A surface that sets carboxylates beside exposed hydrocarbon poses a double problem: a partner must pay for any charge it strips of water while fitting closely against the nonpolar groups. Here that surface belonged to an OB-fold nucleic acid binding protein of the tRNA/helicase type, and the partner was an antibody Fv. All structures and binding effects described were computed, and none was measured in a laboratory.

Target: MSTERPTPPDGYEQFESEDPDSDVPTVELGPGDVLEGLVLDLTEGEGEYGPWYRLKIKDESRGVVRYFAKDEVKRAAASDSIEVGEQIWVAMDTDEVTLERDDGSTHDYNPTMVAFPGGD

Starting Fv: VH: EVQLVESGGGLVQPKGSLKLSCAASGFTFSDSVMNWVRQAPGKGLEWVARILAKRRNYATYYADSVKDRFTISRDDSQSMLYLQMNNLKTEDTAMYYCVRKATEKGNGRIIKLLAYWGQGTLVTVSA VL: DIQMTQSTSSLSASLGDRVTISCRASQDIDKFLNWYQQKPDGTVKVLIYYANILASGVPSRFSGSGSGTDYSLTISNLEQEDIATYFCQQDYGQFWTFGGGTKLEIK

Folding the sequences together gives this model.
């Protein structure tokens, strides 16, 4: 396939949305990964599979990143439990849990955990 | 209608103690993040302390100027917010406001507001 | 801490005027900037949040603008009820801070 970037024809003006976060990387956690830092922003929307939440976090090791909330992080966002300007700890457990589906089949996954400071 | 009514202000000597109260009504208090904000006479506003809702185990935050001297607390069963002020200094002289945080959305972002303010209670620290 | 500076401490204007109140942050606060009105009796309400969003019930003659470190509040068609002190406040950091305030008086 060609790697050359297409450009608009002469006389067209390309529309570009003004999303100031478009160059902020999105991270996905694997088992044992930790995302810890200051919550700079919390964004929400409605997707095909229901509501989604996205955090912007200034992580000590990664710098500023975006993270789509999963599991307990998503539940915390949905319940208005995440405060912008507060530290957050997000980690994917190395231990798997087993989920049994309605048809008797099973699904193993590594849950994502969340913790907050206890305050001052 | 959201109502916040502060009480307990008064005259106190330096190194003294005073406990402020705020009676809240018109909203689900246990779900709310509550704050104290103060204003010294002729000066600007200063955020003092915040206490999170029950689902966050009532986590607290303090401005550096009051840390270790002031304690914010709440009683959700009575819809009351408190500020225990110890080792008071003359610079703590101020009108103290009880303030409920609201959470709003703008362009998909979650935004915090110091949206609902009480009338204030005056604390004077004077030798 | 993020310092908020309102360089004008008081401002005098006539009914019907357009006034602009400035606020500067000591670092980029990414539009996490709110404006509050304090009436002479001490009552406080929010006017603008997230730099330019008008709070519910606030007249449209109030507007906000700015980004980065520089922000402003504009009051068009000044009315008698606009006599107040106006404060900016950042909610970017965990430790919220206010500007020193700008007292608006009507000539």
């Amino acid at each position: 396939m060609s790697t050359e970037r297409p450009t608009p024809p002469d006389g067209y003006e390309q529309f570009e949305s003004e999303d100031p976060d478009s160059d902020v990387p999105t991270v996905e956690l694997g088992p044992g990964d930790v995302l810890e830092g200051l919550v700079l922003d919390l964004t929400e929307g409605e997707g095909e599979y229901g509501p989604w939440y996205r955090l912007k976090i200034k992580d000590e090791s990664r710098g500023v990143v975006r993270y789509f909330a999963k599991d307990e992080v998503k539940r915390a966002a949905a319940s208005d439990s995440i405060e912008v300007g507060e530290q957050i700890w997000v980690a994917m457990d190395t231990d798997e849990v087993t989920l049994e589906r309605d048809d008797g089949s099973t699904h193993d996954y590594n849950p994502t955990m969340v913790a907050f400071p206890g305050g001052d | 209608e959201v109502q916040l009514v502060e009480s307990g202000g008064g005259l106190v000597q330096p190194k003294g103690s005073l406990k402020l109260s705020c009676a809240a009504s018109g909203f689900t208090f246990s779900d709310s993040v509550m704050n104290w904000v103060r204003q010294a006479p002729g000066k600007g506003l200063e955020w003092v302390a915040r206490i999170l809702a029950k689902r966050r185990n009532y986590a607290t935050y303090y401005a550096d100027s009051v840390k270790d001297r002031f304690t914010i607390s709440r009683d959700d069963s009575q819809s009351m917010l408190y500020l225990q002020m110890n080792n008071l200094k003359t610079e703590d002289t101020a009108m103290y406001y009880c303030v409920r945080k609201a959470t709003e959305k703008g362009n998909g972002r979650i935004i915090k507001l110091l949206a609902y303010w009480g009338q204030g209670t005056l604390v004077t620290v004077s030798a | 801490d993020i310092q908020m500076t309102q360089s004008t401490s008081s401002l005098s204007a006539s009914l019907g005027d357009r006034v602009t109140i400035s606020c500067r942050a000591s670092q980029d606060i990414d539009k996490f900037l709110n404006w509050y009105q304090q009436k002479p009796d001490g009552t406080v309400k929010v006017l603008i949040y997230y730099a330019n969003i008008l709070a519910s019930g606030v007249p449209s003659r109030f507007s906000g603008s700015g980004s980065g470190t520089d922000y402003s509040l504009t009051i068009s068609n000044l009315e008698q009820e606009d006599i107040a002190t106006y404060f900016c406040q950042q909610d970017y950091g965990q430790f919220w801070t206010f500007g020193g305030g700008t007292k608006l008086e009507i000539k």

Numbering is sequential along each chain. Antibody residues are marked VH or VL, and unmarked residues belong to the target. Initially, CDR-H3 ran along the strand from Asp41 to Glu44, while CDR-H2 met Ser79, Ser81 and Glu86. Each step mutated the parent sequence, the best design so far.

The first step, VL D30Y/Y92V, gave a better predicted binder and became the parent sequence. VL Asp30 in CDR-L1 had only grazed Lys56, whereas tyrosine lay against Leu38 and Leu40. In CDR-L3, valine reached Leu38 where VL Tyr92 had skimmed Leu40 and Gly85. Covering these leucines plausibly helped, although neither mutation was tested alone.

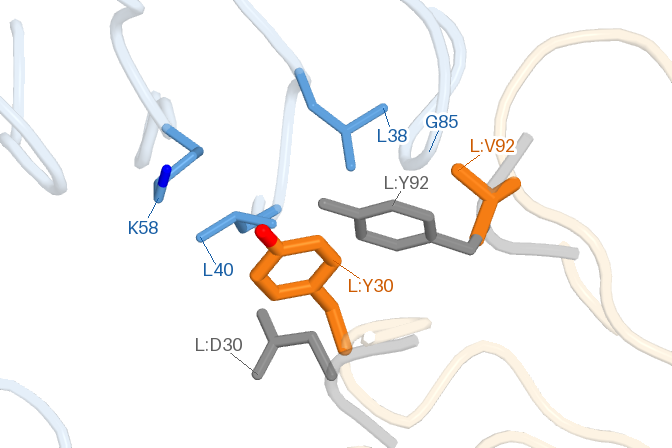
VL D30Y/Y92V near Leu38, Leu40, Lys58 and Gly85, with old side chains gray, new ones orange and target residues blue. In every panel, a dashed line is a polar contact in that particular model; the discussion ignores those that don't recur across predictions.

VH R50H with VL Y30T/D91G left predicted binding about the same, and the parent sequence stayed. Threonine gave up the leucine contacts of VL Tyr30, while VH Arg50 and VL Asp91 had had little contact to lose. Renewed CDR-H2 contacts with Ser79, Ser81 and Glu83 may have compensated.

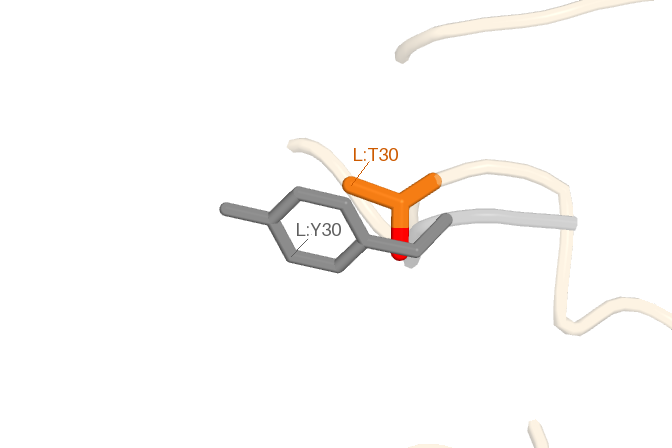
VL Y30T, with no target residue close enough to be drawn.

With VH V33K/R109N and VL F32Y, the Fv was far less likely to bind, by the model, and was dropped. VH Val33 had been marginal, but VH Arg109 had paired with Asp41, and VL Phe32 had rested on Leu40, Val84 and Gly85, a nonpolar setting that might resist a hydroxyl. No reliable complex emerged to distinguish these possibilities.

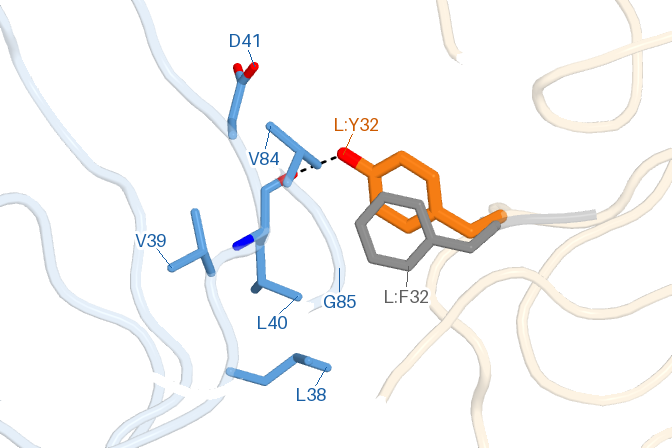
VL F32Y beside Leu40, Val84 and Gly85.

VH I110V with VL Y30E made no appreciable difference to predicted binding and was not kept. Valine preserved the backbone hydrogen bond and packing of VH Ile110 with Leu42, but no longer reached Glu44. Glutamate at VL 30 still lay across both leucines and, along with VL Asp28, formed a salt bridge to Lys58. Ion pairs near solvent often barely repay their desolvation.

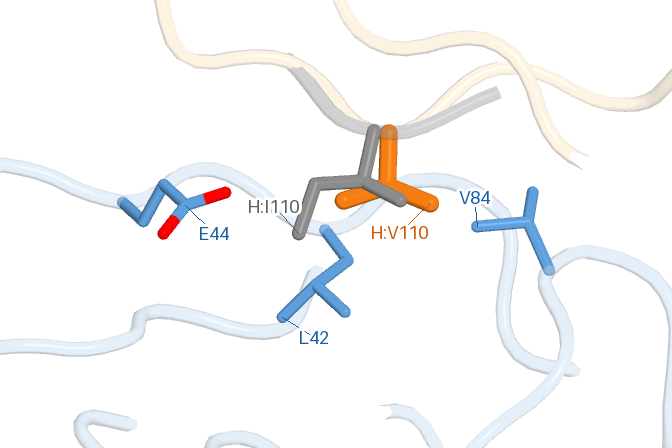
VH I110V near Leu42, Glu44 and Val84.

A much poorer predicted binder came from VH R109K/I110T with VL V92D, which was discarded without a dependable pose. Lysine conserved the charge facing Asp41, but threonine made the Leu42 contact more polar, and aspartate placed a carboxylate where VL Val92 had touched Leu38. Polarity against the leucines was a possible cause.

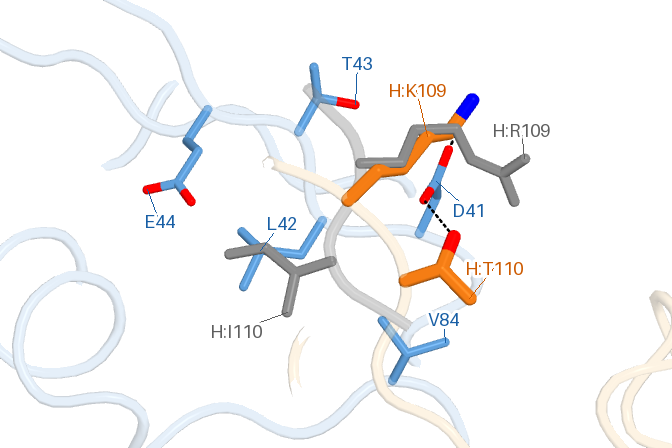
VH R109K/I110T along the strand from Asp41 to Glu44.

VH A53K/R109S/I110R with VL Q94N made the Fv more likely to bind, by the model, and all were carried forward. VH Ala53 in CDR-H2 had made no lasting contact; lysine formed salt bridges with Asp80 and Glu83 and hydrogen-bonded to the Asp80 backbone. VL Asn94 kept the glutamine's bond to Glu86 but lost that to Glu83. The new VH Ser109 and VH Arg110 only brushed the strand, surrendering the Asp41 salt bridge and the Leu42 backbone bond. Positive charge beside the acidic loop may have outweighed those losses.

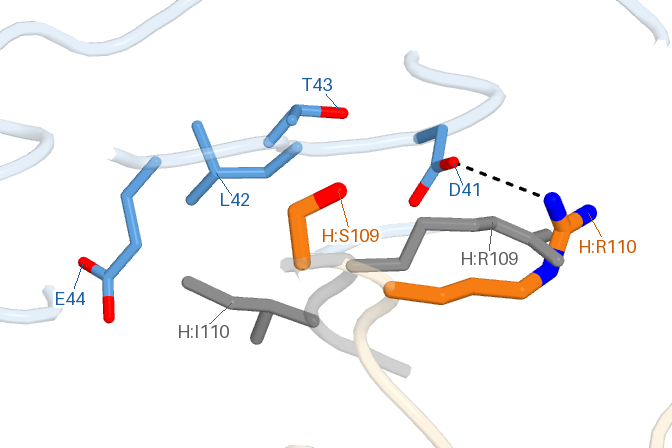
VH R109S/I110R beside Asp41, Leu42, Thr43 and Glu44.

Next, VH K101I/L113G with VL F95H produced a better predicted binder, the new parent sequence. VL Phe95 had scarcely met Asp120, whereas histidine packed against it and supplied a hydrogen bond that a phenyl ring cannot. Both VH positions were peripheral before and after. Elsewhere, VH Lys53 traded its salt bridges for a bond to the Ser79 backbone, and VH Arg110 and VH Lys112 bonded to the backbones of Ala77 and Val84. The gain could not be assigned to one mutation.

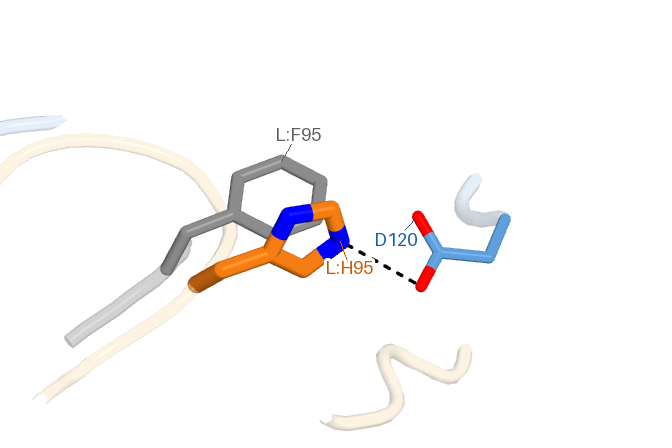
VL F95H next to Asp120.

The model judged VH A59Y/K105R/R110K with VL V92Y far less likely to bind, and it was set aside with no credible pose. In the parent sequence, VH Arg110 held Leu42, bridged Glu44 and Asp80, and reached Ala77, a network that lysine might not sustain without a guanidinium group. The other mutations altered the Glu44 partner VH Lys105 and added bulk near Gly118 and Leu38.

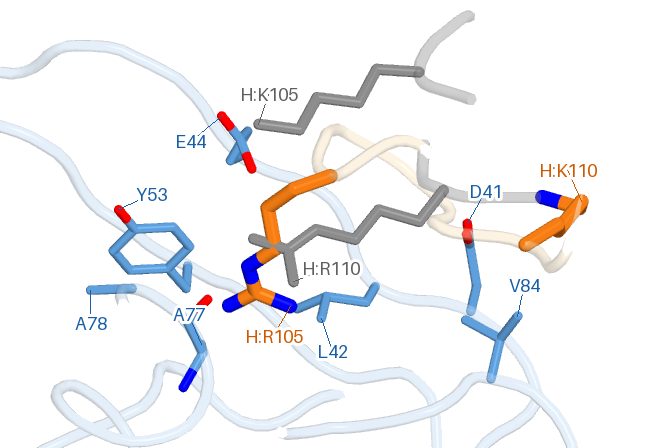
VH K105R/R110K near Leu42, Glu44 and Ala77.

VH R50L/S109N was a far poorer predicted binder, could not be placed with confidence and went no further. VH Arg50 by now formed a salt bridge with Glu83, which leucine could not replace, and VH Ser109 hydrogen-bonded to Asp41, perhaps in a space unsuited to asparagine. Either change could have been responsible.

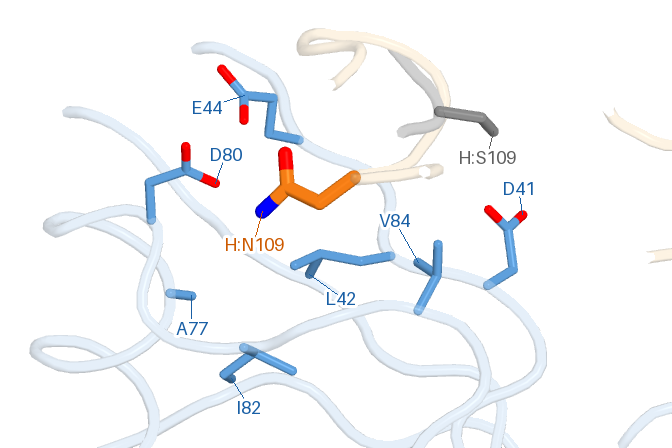
VH S109N near Asp41, Leu42 and Glu44.

VH K53T/R56Y/S109A/R110V was rejected as much less likely to bind, by the model. It removed the hydroxyl facing Asp41 and the charges of VH Lys53, VH Arg110 and VH Arg56, the last of which had paired with Glu86 and packed on Ser81 and Phe116. No convincing complex remained, probably because so much complementarity to the acidic surface vanished together.

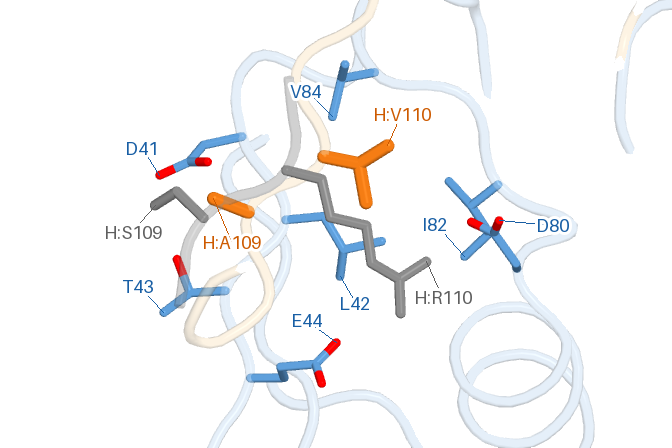
VH S109A/R110V near Asp41, Leu42, Glu44 and Asp80.

Combining VH R56L/G108Y with VL F32Y gave a much poorer predicted binder, with no trustworthy pose, and the parent sequence stood. Leucine could supply neither the Glu86 salt bridge nor the bond to the Ser81 backbone. Tyrosine added bulk where VH Gly108 bonded to the Glu44 backbone. VL F32Y again accompanied a large loss, but again not alone.

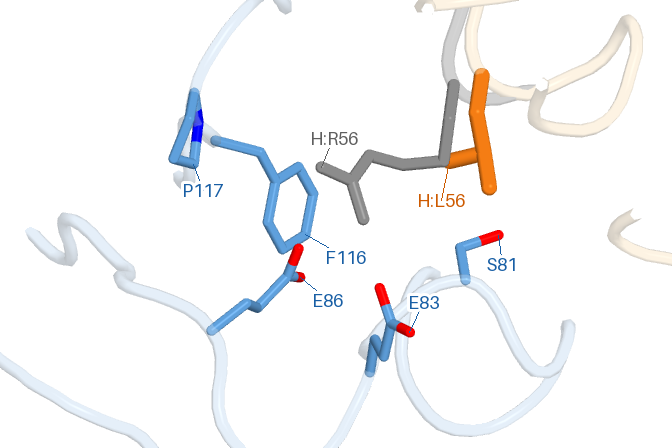
VH R56L among Ser81, Glu86 and Phe116.

After VH K53Y/T103N, the Fv was about as likely to bind, by the model, and neither mutation was retained. Tyrosine kept the lysine's bond to the Asp80 backbone, packed on Ser81 and Glu83, and hydrogen-bonded to Glu83, suggesting that a neutral donor could serve here. VH 103 lost its faint touch on Asp80, and VH Lys105 and VH Gly108 released Glu44.

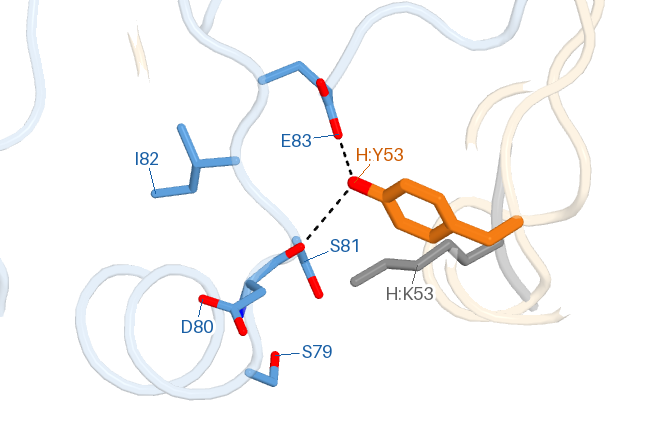
VH K53Y against Asp80, Ser81 and Glu83.

VH I101V/G108N with VL Y30F/W96Y yielded a comparable predicted binder and was not adopted. VH Asn108 preserved the main-chain bond to Glu44. Phenylalanine at VL 30 covered Leu38, Leu40 and Lys58 as tyrosine had, implying that the hydroxyl was dispensable. The other positions had only skirted Glu83.

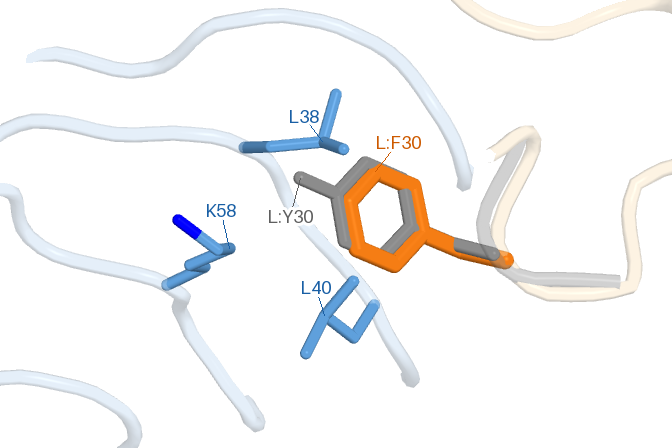
VL Y30F over Leu38, Leu40 and Lys58.

Predicted binding was essentially unchanged by VH I101V/I111M, so the parent sequence remained. Valine lost a glancing contact with Glu83, and methionine grazed Val84 just as isoleucine had, consistent with both positions lying at the rim.

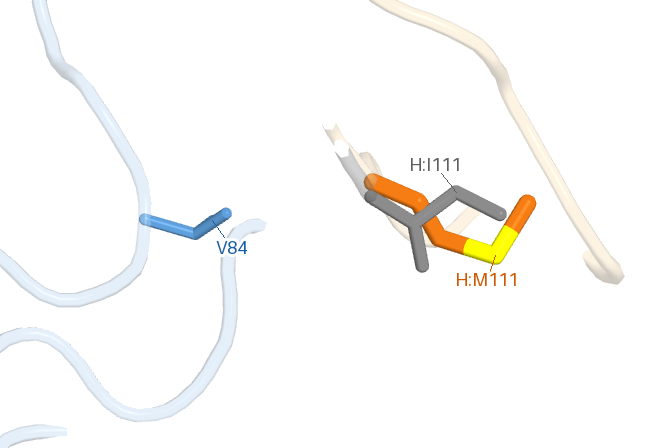
VH I111M beside Val84.

VH R55S with VL F32L was neither a better nor a poorer predicted binder, and was left behind. Serine exchanged the arginine's packing on Ser79 for a hydrogen bond to Ser81, while leucine only skimmed the patch that VL Phe32 had covered. New contact between VH Thr103 and Asp80 may have offset the looser fit.

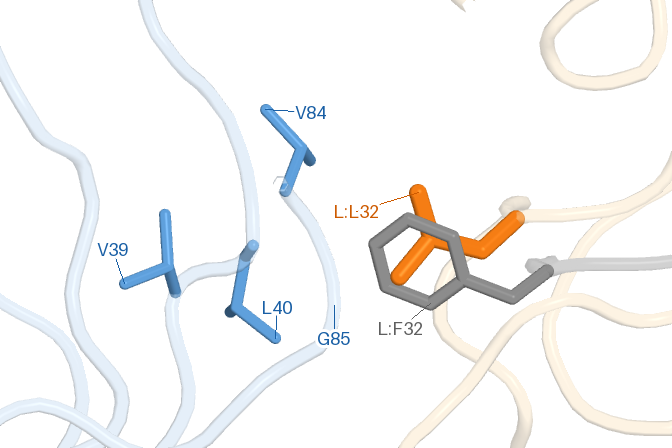
VL F32L near Val39, Leu40, Val84 and Gly85.

The best design, a far better predicted binder than the start with a confidently modelled interface, carried VH A53K/K101I/R109S/I110R/L113G and VL D30Y/Y92V/Q94N/F95H.

Final Fv: VH: EVQLVESGGGLVQPKGSLKLSCAASGFTFSDSVMNWVRQAPGKGLEWVARILKKRRNYATYYADSVKDRFTISRDDSQSMLYLQMNNLKTEDTAMYYCVRIATEKGNGSRIKGLAYWGQGTLVTVSA VL: DIQMTQSTSSLSASLGDRVTISCRASQDIYKFLNWYQQKPDGTVKVLIYYANILASGVPSRFSGSGSGTDYSLTISNLEQEDIATYFCQQDVGNHWTFGGGTKLEIK

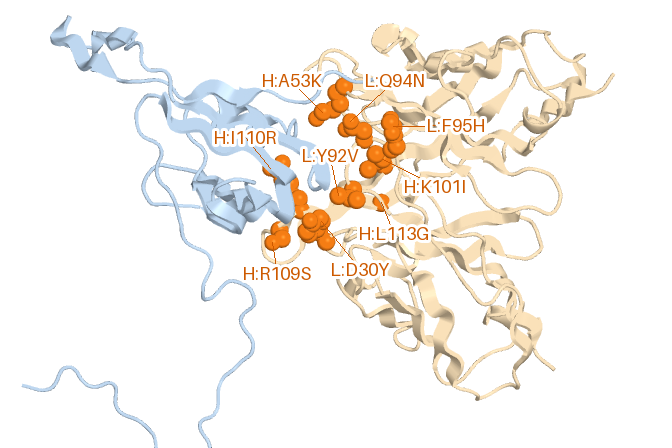
The final complex, with the target pale blue, the Fv pale orange and side chains differing from the start as orange spheres.

The predictions favored cations and hydrogen-bond donors on the acidic regions: arginine at VH 50, 56 and 110 for Glu83, Glu86 and the Glu44/Asp80 pair, lysine or tyrosine at VH 53, serine at VH 109 for Asp41, and histidine at VL 95 for Asp120. Main-chain bonds to Leu42, Glu44, Gly85 and Asp120 accompanied these contacts. Over Leu38, Leu40 and Val84, the favored design placed rings at VL 30 and 32 and valine at VL 92, although VL 30 tolerated varied replacements and VL 32 accepted leucine. The changes to avoid were those seen only in much poorer predicted binders, notably replacing VH Arg56 or VH Arg110, leucine at VH 50, asparagine at VH 109, tyrosine at VL 32 and aspartate at VL 92. Each came with other mutations, so its individual cost remained an inference.